# Point mutations in a minibinder against a Pseudonocardiaceae protein

The target is a protein-tyrosine-phosphatase-like N-terminal domain-containing protein from Pseudonocardiaceae.

Target sequence, which may be one domain of the protein: MVDRLEGHDVRDPRDLHARVEVQLDQAAEEVTRRLAGKVAYQVVREAVVESYRQLAARAKVHGFLPILAARSAQQRLTGTR

Starting binder sequence: SPSPEETERRIQERFGFSLALEAILEADELARGGSARPRTPSERLAVAVVRRIGPRRFSAIFDQVEEIALQ

Structure prediction before any mutation:
């Protein structure tokens, strides 16, 4: 409950980086859960963050990128595509 | 026709980040030939979409979203 402080309230545009890090952590947690312990959380998080950085270097719109990064990381860690 | 930024906003407003994340990852796993075990209504909806339109069209949607975001 307390950790939901970032609901619908957009208070400061300069806090977007902090929001992205929370989303990347959530993405890494979900990918780790889906991999059922085959890949350590820290390895998953590094893959998600790296995928995000690669997409963000080229993207004009950044808000959807954490989900795309999670998809990319999951694909690479399972060895498909 | 909505822009990539507007499309993202609509998804986040309707499903929230956590729900969209889990649904997209479950549907993507099914589209890649994996087993689907949807546990939430969002995951069940996403899996139903993959089954309806096929894995190739579903994957192409995400490739297009990525391409648009890079424009």
């Amino acid at each position: 409950m307390v950790d939901r402080l970032e609901g619908h309230d957009v208070r400061d545009p300069r806090d977007l980086h902090a929001r992205v890090e929370v989303q990347l952590d959530q993405a890494a947690e979900e990918v780790t859960r889906r991999l059922a312990g085959k890949v350590a959380y820290q390895v998953v998080r590094e893959a998600v963050v790296e995928s995000y950085r690669q997409l963000a270097a080229r993207a004009k719109v950044h808000g959807f990128l954490p989900i795309l990064a999670a998809r990319s990381a999951q694909q690479r860690l399972t060895g498909t595509r | 026709s909505p822009s990539p930024e507007e499309t993202e906003r609509r998804i986040q407003e309707r499903f929230g980040f956590s729900l969209a994340l889990e649904a997209i990852l479950e549907a993507d796993e099914l589209a890649r030939g994996g087993s689907a075990r949807p546990r939430t209504p969002s995951e069940r909806l996403a899996v139903a979409v993959v089954r309806r339109i096929g894995p190739r069209r579903f994957s192409a949607i995400f490739d297009q979203v990525e391409e648009i975001a890079l424009q």

All structures here are computational predictions, and each effect is calculated from the modelled interface rather than measured.

## Arginine in place of Leu21

With arginine in place of the binder's Leu21, predicted binding is reduced relative to the starting design. The leucine, on binder helix 2, rests against target Ala27, Glu30 and Ile67, whereas the mutant cannot be placed reliably on the target. A long, charged side chain probably fits poorly on this partly nonpolar patch. The starting design remains the current lead.

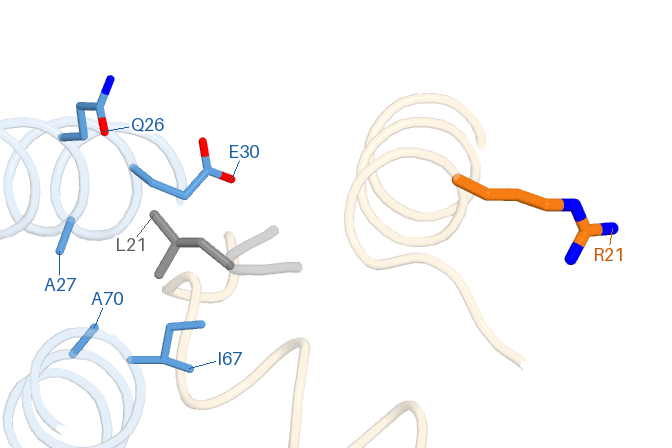
Arginine (orange) in place of Leu21 (gray), overlaid on the earlier pose, with target Gln26, Ala27, Glu30, Ile67 and Ala70 in blue. Dashes in these pictures mark polar contacts in a single prediction; the text follows the consensus of the predictions, so the two can differ.

## Leucine in place of Glu8

Leucine in place of Glu8 improves predicted binding, and this mutant becomes the current lead. On binder helix 1, the glutamate lies against target Gly63 and Phe64 and hydrogen-bonds to the Phe64 backbone. Leucine keeps only the packing with Phe64, which binder Glu5 and Arg9 now also touch, while binder Leu25 loses contact with target Ala70 and Arg71. A nonpolar neighbor for the aromatic ring appears to be worth more than the hydrogen bond.

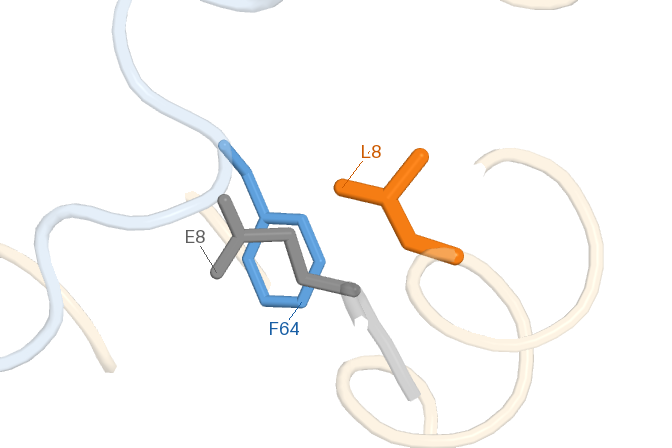
Leucine in place of Glu8 beside target Phe64, with the previous binder overlaid on the new pose.

## Phenylalanine in place of Arg32

With phenylalanine in place of Arg32, predicted affinity decreases sharply. In the current lead, this arginine on binder helix 2 touches target Thr80. The mutant has no dependable bound model, so contacts cannot explain the loss, although a bulky hydrophobic ring may be unsuitable here.

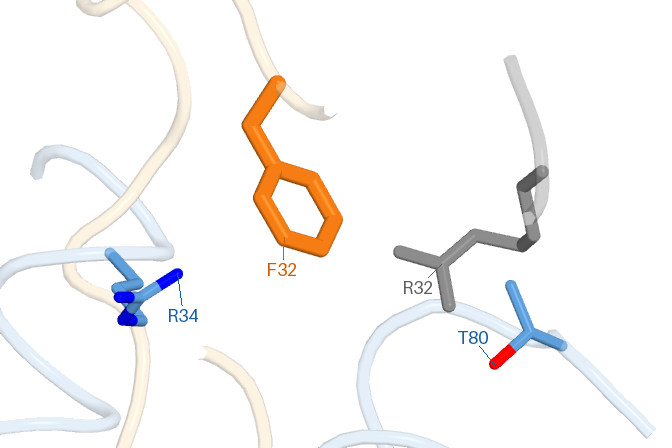
Phenylalanine in place of Arg32, overlaid on the earlier pose, with target Arg34 and Thr80.

## Leucine in place of Phe62

Leucine in place of Phe62 greatly increases predicted affinity and is carried forward. Both side chains pack against target Arg71 from binder helix 4. Elsewhere, binder Leu25 gains contact with target Val31 and Ala70 and a backbone hydrogen bond to target Arg34, while binder Asp28 stops packing against Arg71. The smaller residue may let neighboring helix 2 settle more favorably onto the target.

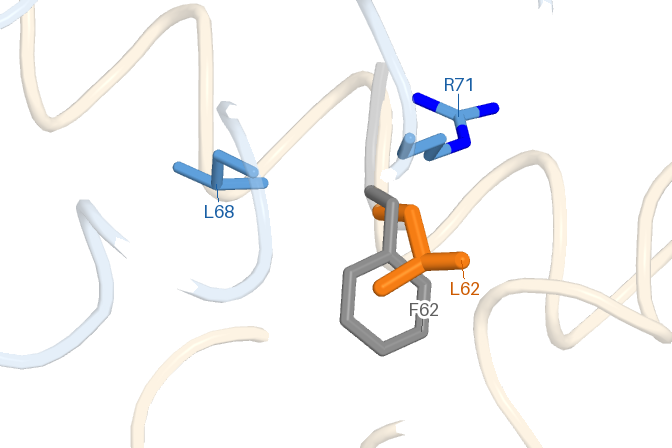
Leucine in place of Phe62, with target Leu68 and Arg71.

## Methionine in place of Glu5

Methionine in place of Glu5 reduces predicted binding, so the current lead stands. The glutamate on binder helix 1 touches target Phe64, and methionine reaches both Phe64 and target Val61. This added nonpolar contact leaves the decline unexplained.

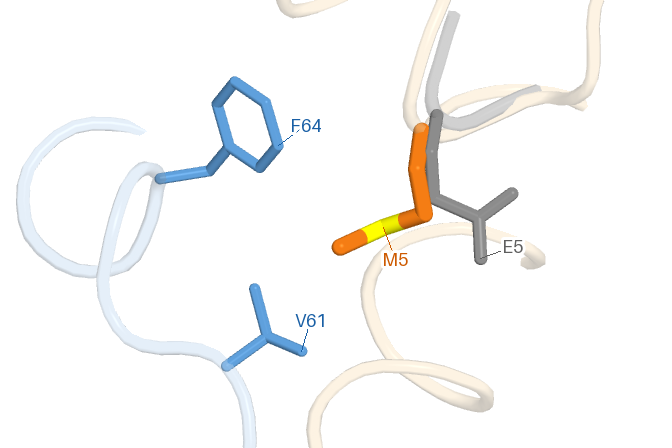
Methionine in place of Glu5, with target Val61 and Phe64.

## Glutamate in place of Asp28

For glutamate in place of Asp28, predicted affinity decreases. Either acid on binder helix 2 forms a salt bridge with target Arg71 and a hydrogen bond with target Gln75. Since the partners are the same, the contacts offer no explanation; possibly the longer side chain costs more to hold in position.

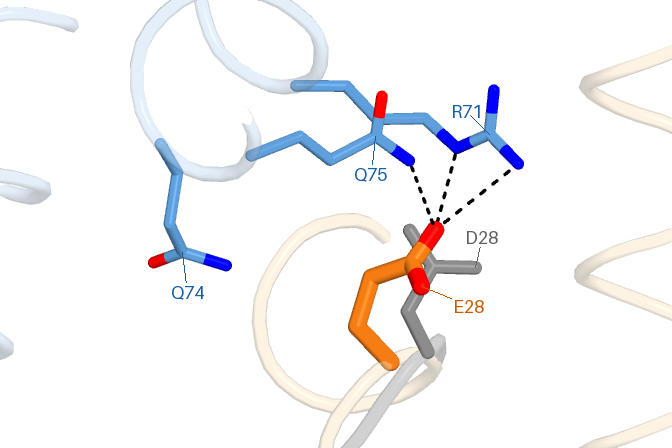
Glutamate in place of Asp28, with target Arg71, Gln74 and Gln75.

## Glutamate in place of Asp63

Glutamate in place of Asp63 strongly reduces predicted binding. The aspartate on binder helix 4 forms a salt bridge with target Arg71, which glutamate only grazes. Helix 2 contacts also rearrange: binder Leu25 and Asp28 now pack against Arg71, but binder Ile24 leaves it, and Leu25 loses target Val31 and a backbone hydrogen bond to target Gln74. The charge is conserved, so the extra methylene group probably misplaces the carboxylate.

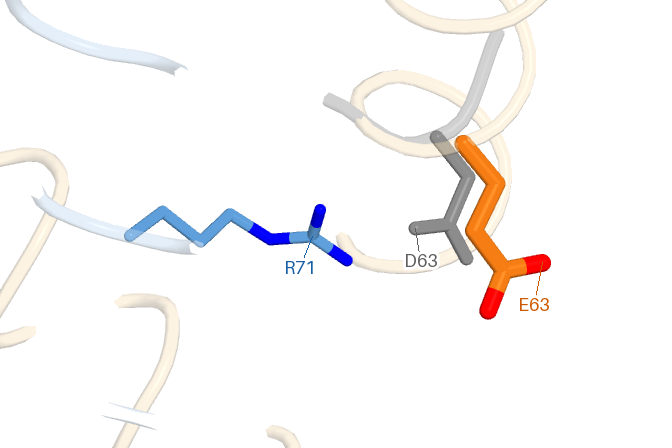
Glutamate in place of Asp63 beside target Arg71.

## Alanine in place of Ser59

With alanine in place of Ser59, predicted affinity decreases steeply. The serine on binder helix 4 makes a backbone hydrogen bond with target Arg71, whereas alanine hardly meets that residue. A new salt bridge between binder Glu43 and target Arg33 does not compensate. A polar side chain may help hold this part of the helix beside the arginine.

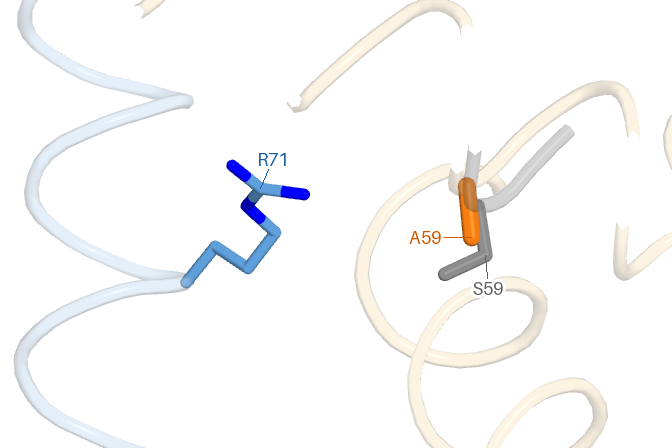
Alanine in place of Ser59 beside target Arg71.

## Alanine in place of Glu5 and leucine in place of Ala20

This mutant combines alanine in place of Glu5 with leucine in place of Ala20. Predicted binding is improved, and both mutations enter the current lead. Binder position 5 gives up most of its contact with target Phe64. On helix 2, Leu20 packs against target Ile67, which the original alanine scarcely reaches, while binder Gln12 loses its Ile67 contact. Better hydrophobic coverage of Ile67 is a plausible cause, but neither mutation is tested alone.

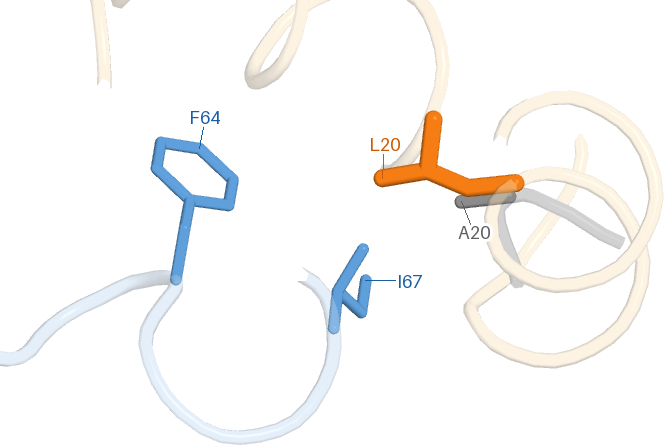
Leucine in place of Ala20, with target Phe64 and Ile67.

## Aspartate in place of Leu62

Aspartate in place of the binder's Leu62 decreases predicted affinity. The binder shifts on the target, and position 62 trades its packing against target Arg71 for contact with target Leu55 and a backbone hydrogen bond to target Arg58. Binder Phe58 and Leu25 now meet Arg71, but binder Asp63 loses its salt bridge there. Taken with the phenylalanine result, this suggests that a medium-sized nonpolar residue fits best, despite the positive charge nearby.

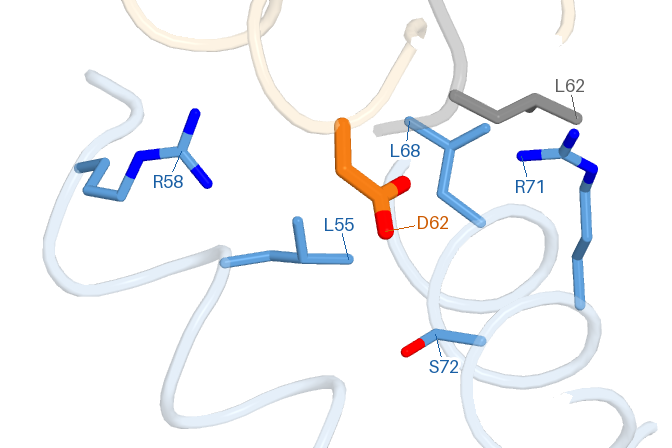
Aspartate in place of Leu62, with the previous binder overlaid on the new pose beside target Leu55, Arg58, Leu68, Arg71 and Ser72.

## Serine in place of Arg32

Serine in place of the binder's Arg32 leaves predicted binding essentially unchanged, and the current lead keeps arginine. Contact with target Thr80 disappears, and serine finds no lasting partner. That contact therefore seems dispensable, which suggests that the earlier phenylalanine penalty comes from adding the ring rather than removing the arginine.

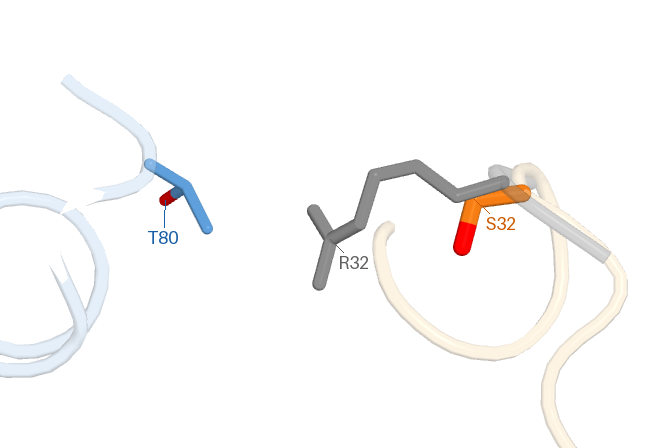
Serine in place of Arg32 near target Thr80.

## Arginine in place of Leu70

With arginine in place of Leu70, predicted binding is greatly reduced. The leucine, at the end of binder helix 4, nestles against target Leu55, Arg58 and Ala59, while arginine only brushes Leu55 and Arg58. The salt bridge from binder Asp28 to target Arg71 is also lost. Poorer hydrophobic packing and a positive charge near Arg58 probably both contribute.

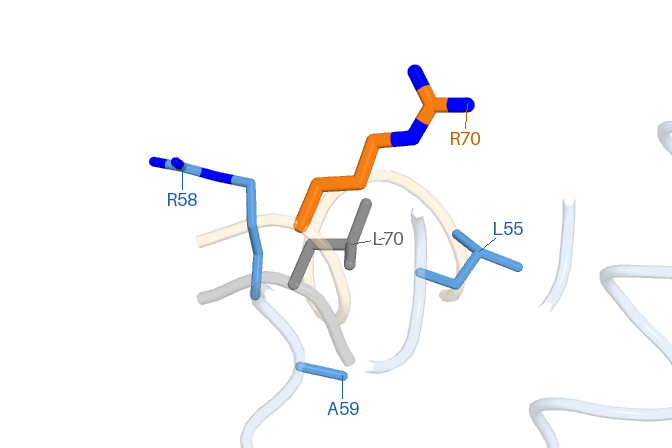
Arginine in place of Leu70, with target Leu55, Arg58 and Ala59.

## Glutamine in place of Leu25

Glutamine in place of Leu25 brings a decrease in predicted affinity. From binder helix 2, leucine contacts target Glu30, Val31, Arg34, Ala70 and Gln74, with backbone hydrogen bonds to Arg34 and Gln74. Glutamine still touches Arg34 and Gln74 and hydrogen-bonds to the latter, but loses the rest. Its amide appears to be a poor match for the nonpolar Val31 and Ala70.

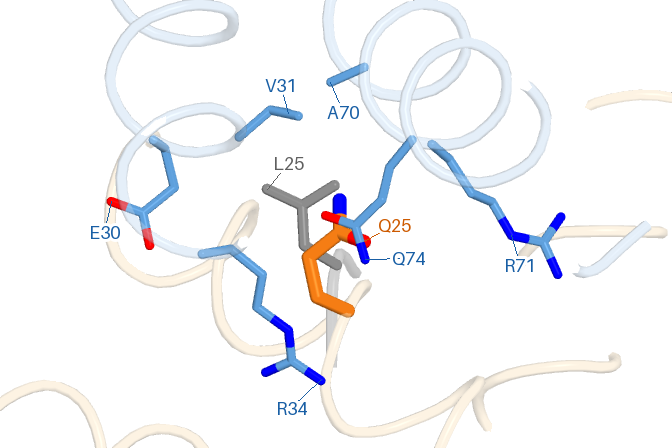
Glutamine in place of Leu25, with target Glu30, Val31, Arg34, Ala70, Arg71 and Gln74.

## Phenylalanine in place of Glu26

When the binder carries phenylalanine in place of Glu26, predicted binding is reduced. The salt bridge from this helix 2 position to target Arg34 gives way to packing alone, and binder Leu25 loses target Val31 and its backbone hydrogen bond to Arg34. Although binder Glu29 now pairs with Arg34, the arginine seems better served by an acid at position 26.

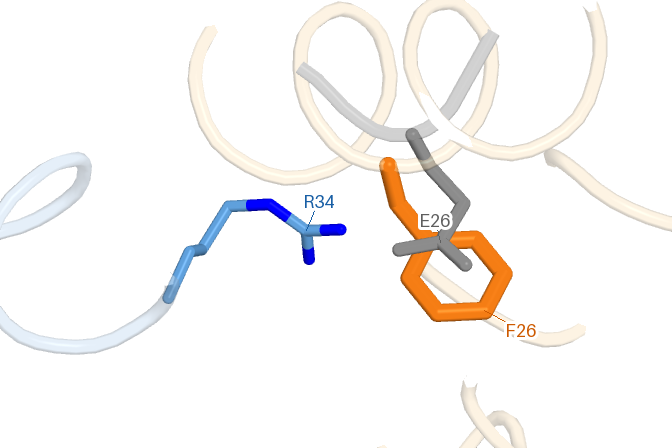
Phenylalanine in place of Glu26 beside target Arg34.

## Lysine in place of Leu20

Lysine in place of Leu20 causes a large decrease in predicted affinity. Unlike leucine, lysine makes little contact with target Ile67, and nearby binder Phe17 loses its packing against target Gln23, Gln26 and Ile67. A charge here probably disrupts the hydrophobic cluster around Ile67.

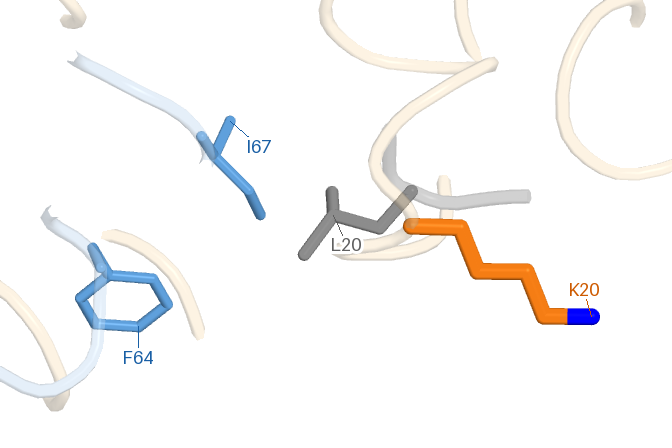
Lysine in place of Leu20, with target Phe64 and Ile67.

## Glutamate in place of Ser59

With glutamate in place of the binder's Ser59, predicted binding is about the same, and serine is retained. Hydrogen bonding to target Arg71 is replaced by a salt bridge, while binder Asp28 loses its own bridge to that arginine. The gain and losses may cancel. Unlike alanine, both serine and glutamate keep a polar link to Arg71.

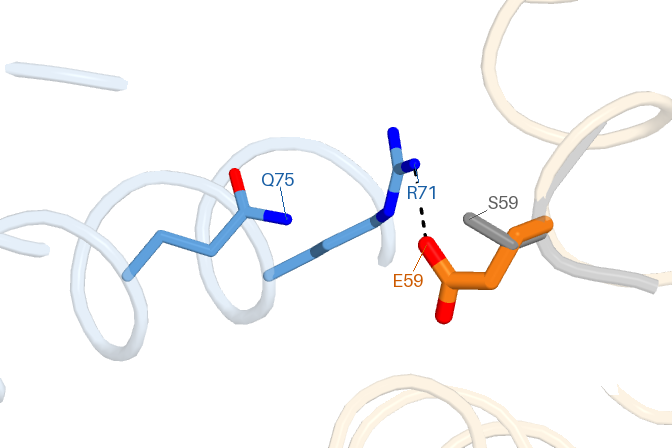
Glutamate in place of Ser59, with target Arg71 and Gln75.

## Histidine in place of Phe17

Histidine in place of Phe17 makes no appreciable difference to predicted affinity and is not carried forward. Phenylalanine on binder helix 2 lies against target Gln23, Gln26 and Ile67. Histidine retains Gln23 and Ile67, and binder Leu21 picks up Gln26. This partly polar surface apparently accepts either ring.

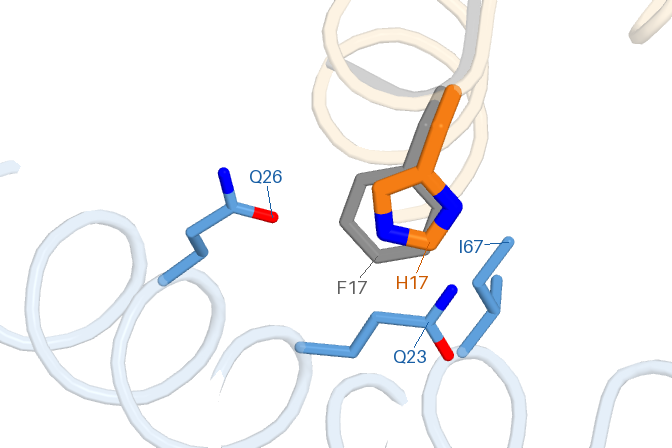
Histidine in place of Phe17, with target Gln23, Gln26 and Ile67.

## Lysine in place of Glu22

With lysine in place of Glu22, predicted affinity increases, and the mutant becomes the current lead. The glutamate on binder helix 2 sits against target Glu30, bringing negative charges together. Lysine keeps the packing and forms a salt bridge. Turning repulsion into attraction probably outweighs the lysine's closeness to the positively charged target Arg33.

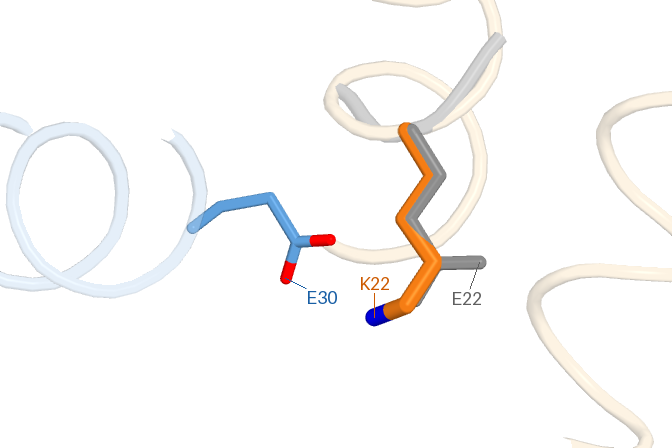
Lysine in place of Glu22 beside target Glu30.

## Final design and target preferences

The highest-ranked design has alanine in place of Glu5, lysine in place of Glu22, and leucine in place of each of Glu8, Ala20 and Phe62. Its predicted binding is greatly improved over the start, and its interface is modelled with confidence.

Final binder sequence: SPSPAETLRRIQERFGFSLLLKAILEADELARGGSARPRTPSERLAVAVVRRIGPRRFSAILDQVEEIALQ

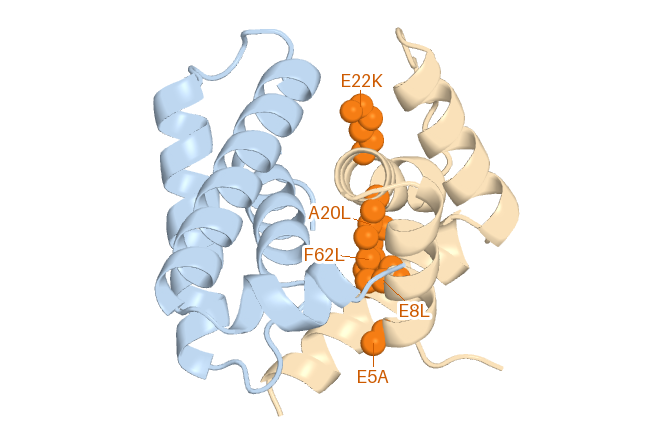
The final complex, with the target in pale blue, the binder in pale orange and side chains that differ from the start as orange spheres.

Binder helices 2 and 4 carry most of the modelled interface. The predictions favor leucine on the target's nonpolar patches: binder position 8 against Phe64, 20 against Ile67, 21 against Ala27, 25 against Val31 and Ala70, and 70 against Leu55 and Ala59. At binder position 62, beside target Arg71, leucine ranks above both phenylalanine and aspartate.

Around this packing, the predictions favor complementary polar groups. Target Arg71 is best matched by short acids at binder positions 28 and 63, with serine or glutamate at 59. Target Arg34 pairs with binder Glu26, and target Glu30 with binder Lys22. The binder tolerates histidine at 17 and serine at 32.

The predictions disfavor positive charges at binder positions 20, 21 and 70, glutamine at 25, phenylalanine at 26 or 32, and methionine at 5. They also weigh against seemingly conservative changes near target Arg71, namely lengthening binder Asp28 or Asp63 and removing the hydroxyl of binder Ser59.